The target is a YopX protein domain-containing protein: MTADEEKLKYIDDLEIIGIGESIHLFIDGLNCLVRRVDLGHLCGYVELPIDYTGDYESIECHGCITYYGRDDEIFPTNGFYIGFDTAHYTDWNPWMTFTSVETYKDFGFVVTELVKIAKQVKAGIS

The starting binder is a nanobody, numbered sequentially along its chain: DVQLQESGGGLVQAGGSLRLSCAASGSISDLYIMGWWRQAPGKEREFVARIINGGGTKLADSVKGRFTISIDSAENTLALQMNRLKPEDTAVYYCFAYEYSSYWGQGTQVTVSS

Backbone model:
């Protein structure tokens, strides 16, 4: 995959979810969010249910969980959210110098990761 | 895999209306985003509209106020209502859906005569 091919995927995906937009999803009954941040890459978030007793830091996902917080205006509820980003060394981003190994992580990639995270969160409910 | 099938295309005079439908092989409620792209001969494909299942819609600027996108859960279809059609709307219209990856229909021709 060339840099031009990755950029074209990014441009198409911008039409679906633009800069600063958030898409709220329900996955396995959990509140989830896909957001395109101002830098241009996508982030995914999953609300931790109040009865979650697992170790969210052990959840397996793209680049590990890099966000834990609440009370951010972007979230649809006041619960705690965990999240990951697509701004790691193997991710193509519009703001980075392409080194030929990076791939753009589109909306579908992020949703796939959210499904994996949601399953692990559900397993952590006691 | 999800299979998508468009219908409702055809020939219409400028100022007229058409309604496109897209049937999905599985339950449409399992798809997170559905929408429409179009491609005129010799041109790059162009985004038309998308709808988030259970959420909001987005339309291209060129069709805002003229086109409406909706999901009919009872018929298990995605619809695109196209009003006040112009010759520049002439294209093959493709249905798409996102679940884990993108799925595309084979397209339906819309031709708007002046």
């Amino acid at each position: 995959m060339t840099a031009d091919e990755e950029k074209l995927k990014y441009i198409d995906d911008l039409e679906i979810i633009g800069i600063g937009e958030s898409i709220h999803l329900f996955i396995d009954g959990l509140n989830c969010l896909v957001r395109r941040v101002d830098l241009g890459h996508l982030c995914g978030y999953v609300e931790l249910p109040i009865d979650y007793t697992g170790d969210y830091e052990s959840i397996e996902c793209h680049g590990c969980i890099t966000y834990y917080g609440r009370d951010d205006e972007i979230f649809p509820t006041n619960g705690f959210y965990i999240g990951f980003d697509t701004a790691h060394y193997t991710d193509w981003n519009p703001w980075m110098t392409f080194t030929s190994v990076e791939t753009y992580k589109d909306f579908g990639f992020v949703v796939t990761e959210l499904v994996k995270i949601a399953k692990q969160v559900k397993a952590g409910i006691s | 895999d999800v299979q998508l099938q468009e219908s409702g295309g055809g020939l219409v005079q400028a100022g007229g209306s058409l309604r496109l439908s897209c049937a999905a092989s599985g339950s449409i409620s399992d798809l997170y985003i559905m929408g429409w792209w179009r491609q005129a001969p010799g041109k790059e494909r162009e985004f038309v509209a998308r709808i988030i299942n259970g959420g909001g819609t987005k339309l291209a600027d060129s069709v805002k106020g003229r086109f409406t996108i909706s999901i009919d859960s009872a018929e298990n279809t995605l619809a695109l209502q196209m009003n006040r059609l112009k010759p520049e709307d002439t294209a093959v219209y493709y249905c798409f859906a996102y679940e884990y990856s993108s799925y595309w229909g084979q397209g339906t021709q819309v031709t708007v005569s002046s």

All structures and binding outcomes described here are computational predictions, not measurements.

Trial 1 applies I33->V + E99->D + Y100->K to the starting design. In CDR1, I33 rests against target I16 and F107. In CDR3, E99 only grazes target G108 and V111, while Y100 lies on target V115. The combination is predicted to diminish binding greatly. The variant cannot be placed reliably on the target, so there are no new contacts to read. Putting a charge against a valine may be costly, but the three effects cannot be separated.

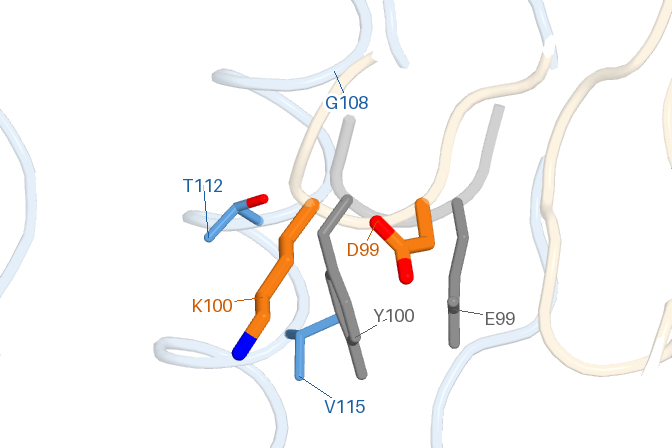
Y100->K + E99->D near target G108, T112 and V115, with old side chains in gray, new ones in orange and target residues in blue. The close-ups each come from a single predicted structure, whose polar contacts are dashed; some don't hold up in repeat predictions, and the text doesn't count them.

Trial 2 makes the single mutation Y32->L. This CDR1 tyrosine sits on a hydrophobic patch formed by target strand residues L25 and I27 and helix residue V111. The calculation strongly disfavors the change and yields no dependable pose. Leucine is hydrophobic too, which suggests that the patch needs the reach or flat face of an aromatic ring.

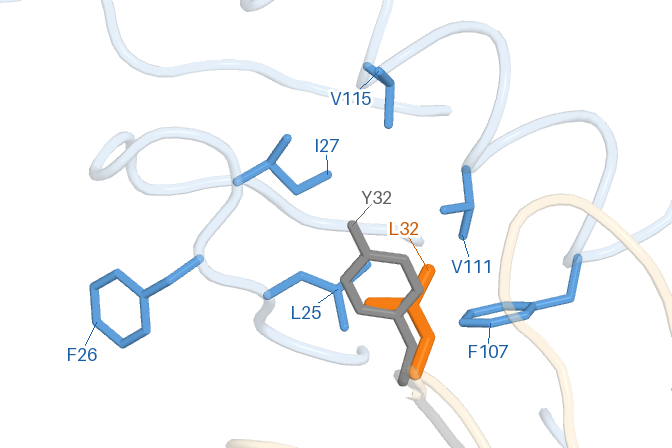
Y32->L overlaid on the earlier pose, beside target L25, I27 and V111.

Trial 3 combines Y32->F + G54->A. The first mutation removes the hydroxyl from the ring on target L25, I27 and V111, and the second adds a methyl to a CDR2 glycine with no lasting target contact. The pair is predicted to diminish binding, and the binder's position is again uncertain. The hydroxyl may matter, though neither mutation is isolated here.

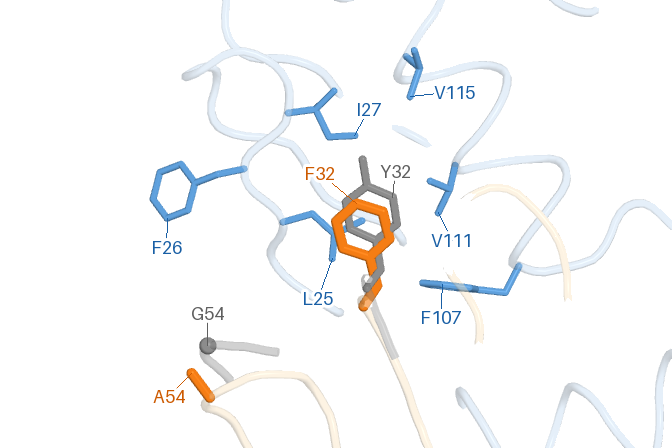
Y32->F + G54->A with target L25, F26, I27 and V111.

Trial 4 tests Y32->S + I52->V + Y98->L. Y32 covers the hydrophobic patch, and I52 in CDR2 touches target I23. Y98 in CDR3 hydrogen-bonds to target D13 and leans on target I16, F107 and G108. This set is heavily disfavored by the calculation, so the starting design remains the running best. No trustworthy pose emerges, plausibly because shrinking three contacting side chains removes too much surface at once.

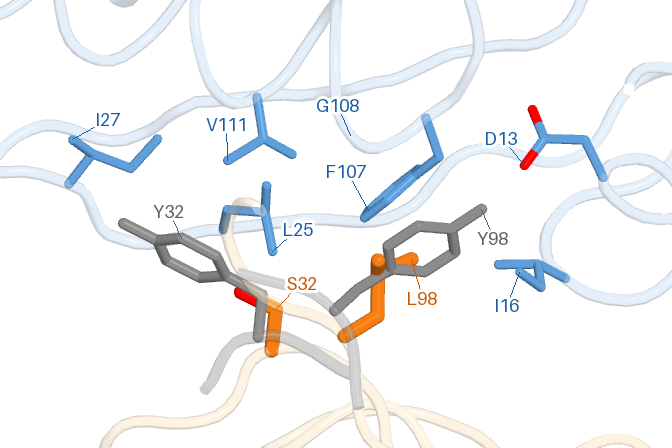
Y98->L + Y32->S among target D13, I16, L25, I27 and F107.

Trial 5 introduces S29->D + I52->S + G56->A. Of the three original residues, only I52 makes a consistent contact, with target I23. The mutations are predicted to boost binding, and all three pass into the running best. S52 hydrogen-bonds to the backbone of target H24, while D29 has no regular partner. Binder A56, I33 and R50 now meet target I23, and binder N53 bonds to the backbone of target F26. In exchange, Y32 leaves target L25, and framework W37 and R45 lose target D12. A small polar residue at 52 may let CDR2 settle along the target strand, although the gain belongs to the set as a whole.

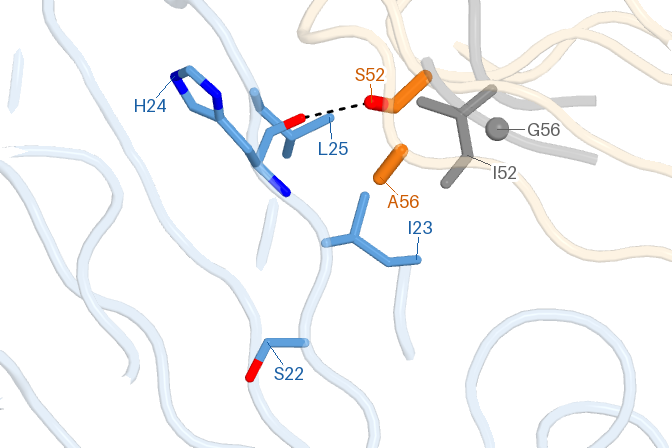
I52->S + G56->A along target S22, I23, H24 and L25.

Trial 6 is Y98->F. In the running best, Y98 lies against target G108 and hydrogen-bonds to its backbone. Predicted binding is essentially unchanged, and the mutation is not kept. F98 contacts target F107 and G108 without the hydrogen bond, so that bond appears either dispensable or offset by the added ring contact.

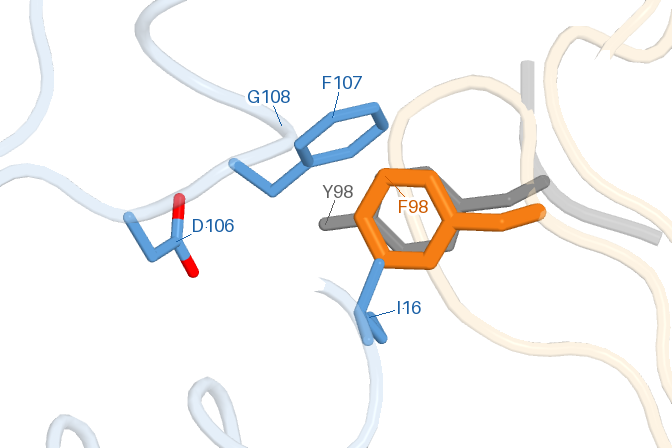
Y98->F beside target I16, F107 and G108.

Trial 7 makes K58->N in CDR2. The lysine forms a salt bridge with target E21 and hydrogen-bonds to the backbone of target L14 and E15. The calculation disfavors the swap. N58 retains only a hydrogen bond to target E21. Binder Y98 gains target I16, but binder F47 parts from target E15, and binder R50 and G54 lose their bonds to the backbone of target I16 and H24, respectively. Lysine's length and positive charge probably suit this acidic region better than a short, neutral amide.

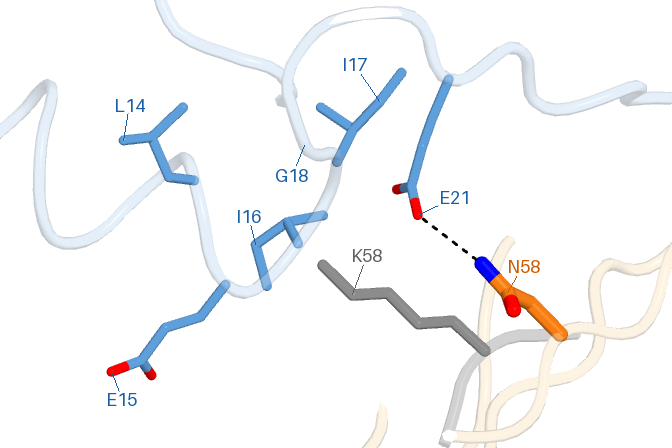
K58->N near target L14, E15, I16 and E21.

Trial 8 tries Y32->S alone, at a point where the tyrosine touches target I27, V111 and V115. The mutation is predicted to diminish binding sharply, and the binder finds no well-defined position. Serine can cover little of this nonpolar surface, and together with the leucine result this points to a need for a large ring.

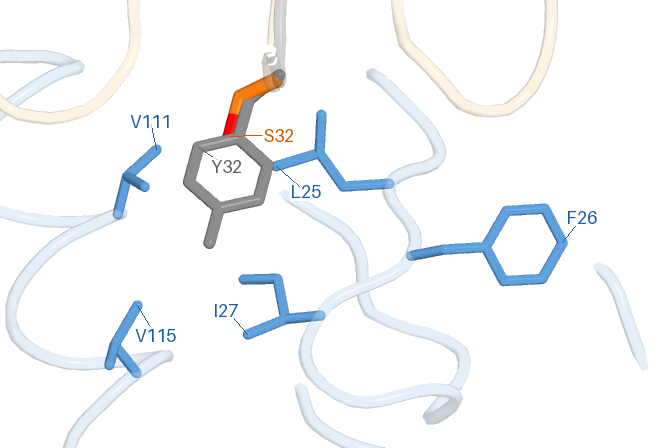
Y32->S overlaid on the earlier pose, beside target I27, V111 and V115.

Trial 9, S52->T, adds a methyl to the serine that bonds to the backbone of target H24. It is strongly disfavored by the calculation, with no reliable pose to inspect. Threonine keeps a hydroxyl but, like the original isoleucine, branches at the beta carbon, so crowding against the strand is a likely cause.

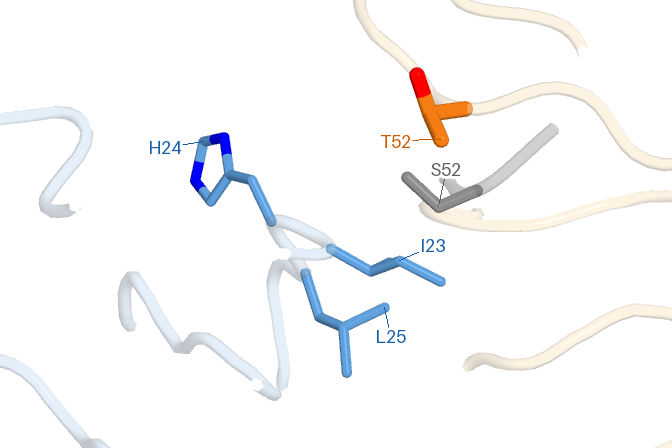
S52->T next to target I23, H24 and L25.

Trial 10 pairs Y98->Q + E99->R in CDR3. Y98 touches and hydrogen-bonds to target G108, while E99 only brushes target V111. The calculation favors the pair, which joins the running best. Q98 lies against target F107, and R99 makes marginal contact with target G108. Binder Y32 regains target L25, W37 hydrogen-bonds to target E15, and Y100 reaches target T112, although K58 gives up its bonds to the target backbone. The binder may be seating itself differently, and added positive charge may suit an acidic target, but neither mutation can be credited alone.

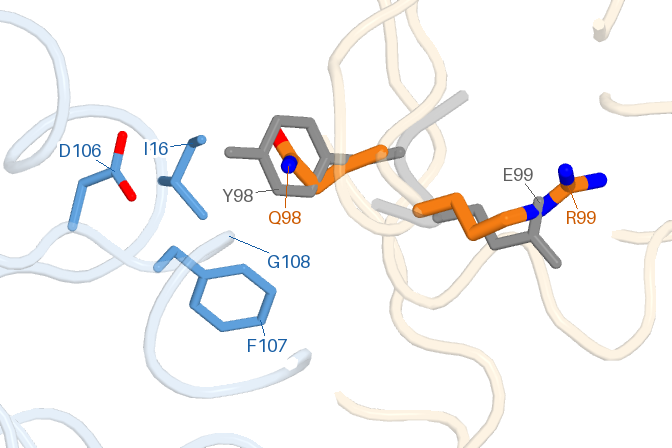
Y98->Q + E99->R near target I16, D106, F107 and G108.

Trial 11 tests G54->A by itself. The glycine now shares a backbone-to-backbone hydrogen bond with target H24. Alanine is predicted to boost binding and is carried forward. A54 nestles against target H24, L25 and F26, while binder Y32 loses target L25. The methyl probably fills a small gap along the strand. The same mutation was part of the disfavored pair in trial 3, which could reflect either Y32->F or the different fit of CDR2 at that stage.

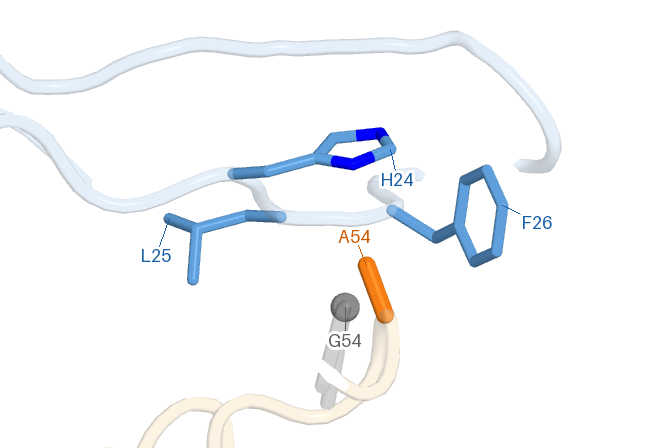
G54->A against target H24, L25 and F26.

Trial 12 applies I33->F + K58->E + Y100->F. I33 touches target I23 and F107, K58 pairs with target E21, and Y100 spans target V111, T112 and V115. The trio is predicted to diminish binding by a wide margin. The binder adopts a different pose, with F33 skimming target D85 and A87, E58 bonding to target H88 and the Y89 backbone, and F100 on target R35, D71, I74 and F75. Repulsion from target E21 and extra bulk at binder position 33 could each work against the original site.

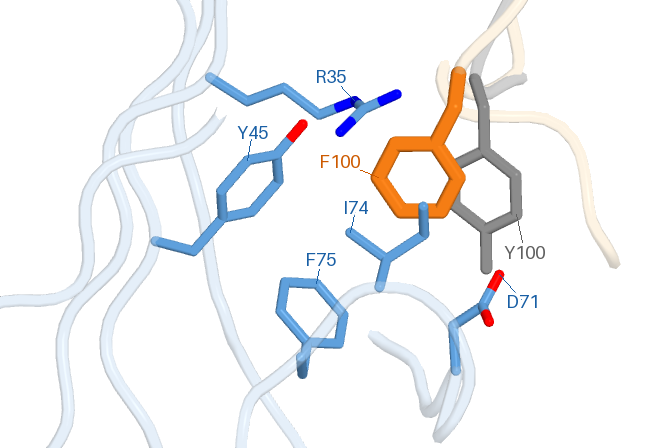
Y100->F with target R35, D71, I74 and F75, the earlier binder superimposed on the variant's pose.

Trial 13 is Y100->R, replacing the ring that lies along the target helix at V111, T112 and V115. The calculation disfavors it heavily. R100 has only fleeting contact with target G108 and T112. The salt bridges from binder R45 to target E15 and from binder R50 to target E21 disappear, though binder F47 and K58 pick up target E15. A flexible, charged side chain seems a poor substitute for a ring on this largely nonpolar helix face.

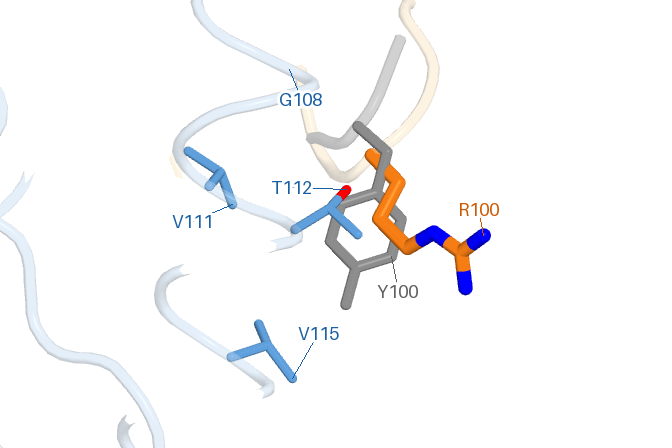
Y100->R beside target G108, V111, T112 and V115.

Trial 14, S52->G, removes the side chain at the position bonded to the backbone of target H24. This is predicted to diminish binding. G52 lacks that bond and scarcely reaches target L25. Binder Y32 gains target L25, while R45 loses its salt bridge to target E15. Serine appears to strike a balance, offering a hydroxyl that glycine lacks without the branching of threonine or isoleucine.

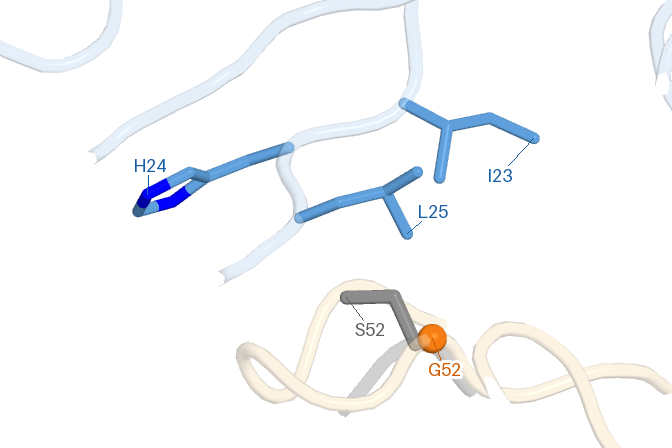
S52->G next to target I23, H24 and L25.

Trial 15 combines Y32->W + I33->V in CDR1, where Y32 sits on target I27 and V111, and I33 on target I23 and F107. The calculation shows no clear preference, so the running best stands. Both new residues keep those partners, and W32 also reaches target V115 as binder Y100 loses it. That trade may explain the even result, which fits the idea that position 32 needs a large aromatic side chain.

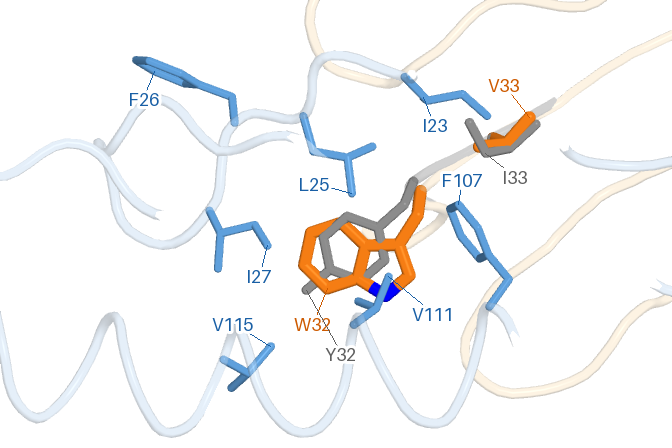
Y32->W + I33->V among target I23, I27, F107, V111 and V115.

Trial 16 makes N53->E in CDR2. The asparagine rests on target F26 and hydrogen-bonds to its backbone. The mutation is predicted to diminish binding severely. E53 touches target L25 and F26, and binder Y32 also gains target L25, but the hydrogen bond is gone. Unlike asparagine, a charged glutamate side chain cannot donate to a backbone carbonyl, and burying its charge may add to the cost.

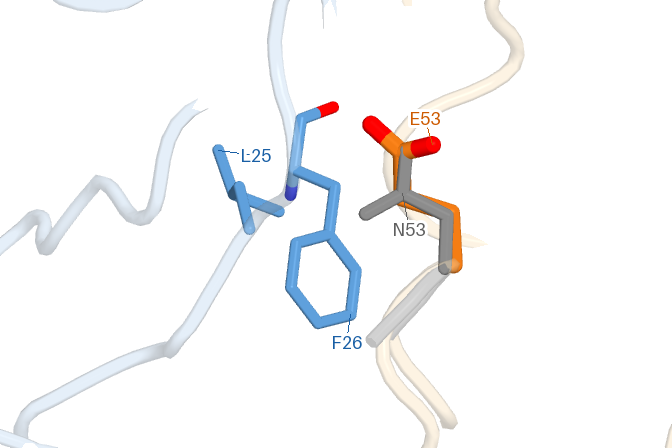
N53->E beside target L25 and F26.

Trial 17 tests N53->T + R99->W, changing the asparagine on target F26 and the arginine that just grazes target G108. The pair is strongly disfavored by the calculation. T53 keeps the backbone bond but no longer rests on target F26, and W99 stays peripheral. Binder R45 and R50 lose their salt bridges and Y100 loses target V111, while Y32 gains target V115 and binder F47 and K58 gain target E15. The hydrogen bond alone may not suffice at 53, though the tryptophan could also be responsible.

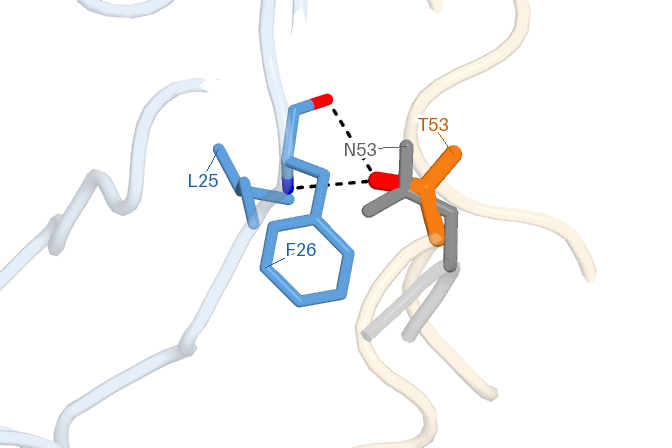
N53->T beside target L25 and F26.

The best design overall comes from trial 11 and carries S29->D + I52->S + G54->A + G56->A + Y98->Q + E99->R. Together these mutations are predicted to boost binding greatly over the start, and the interface is modelled with confidence.

Its sequence is: DVQLQESGGGLVQAGGSLRLSCAASGSIDDLYIMGWWRQAPGKEREFVARISNAGATKLADSVKGRFTISIDSAENTLALQMNRLKPEDTAVYYCFAQRYSSYWGQGTQVTVSS

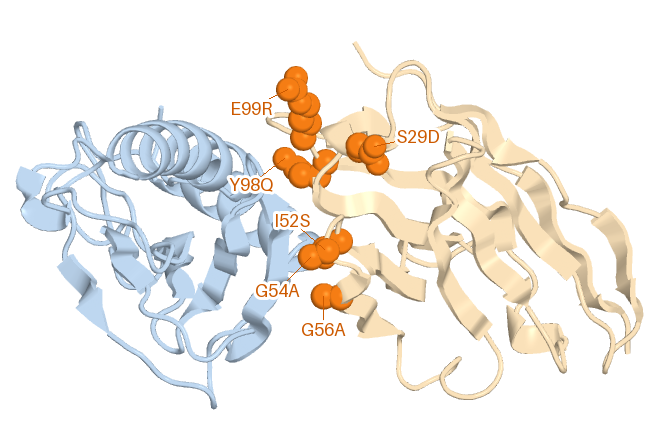
The whole final complex, with the target in pale blue, the binder in pale orange and side chains that differ from the start as orange spheres.

Against this target, the predictions favor a CDR2 that fits closely along the target strand from I23 to F26. Binder S52 and N53 supply hydrogen bonds to its backbone, and A54 adds a small nonpolar contact. They also favor large aromatics on the neighboring hydrophobic surface: tyrosine, or possibly tryptophan, at binder position 32 over target I27 and V111, and tyrosine at 100 along target V111, T112 and V115. A branched aliphatic residue at 33 covers target I23 and F107, while the positive charges of binder R45, R50 and K58 meet target E15 and E21. Position 98 appears more tolerant, accepting tyrosine, phenylalanine or, alongside R99, glutamine.

The calculations argue against leucine or serine at binder position 32, branching or loss of the side chain at 52, a negative charge at 53, removal of the positive charge at 58, and a basic residue in place of the ring at 100.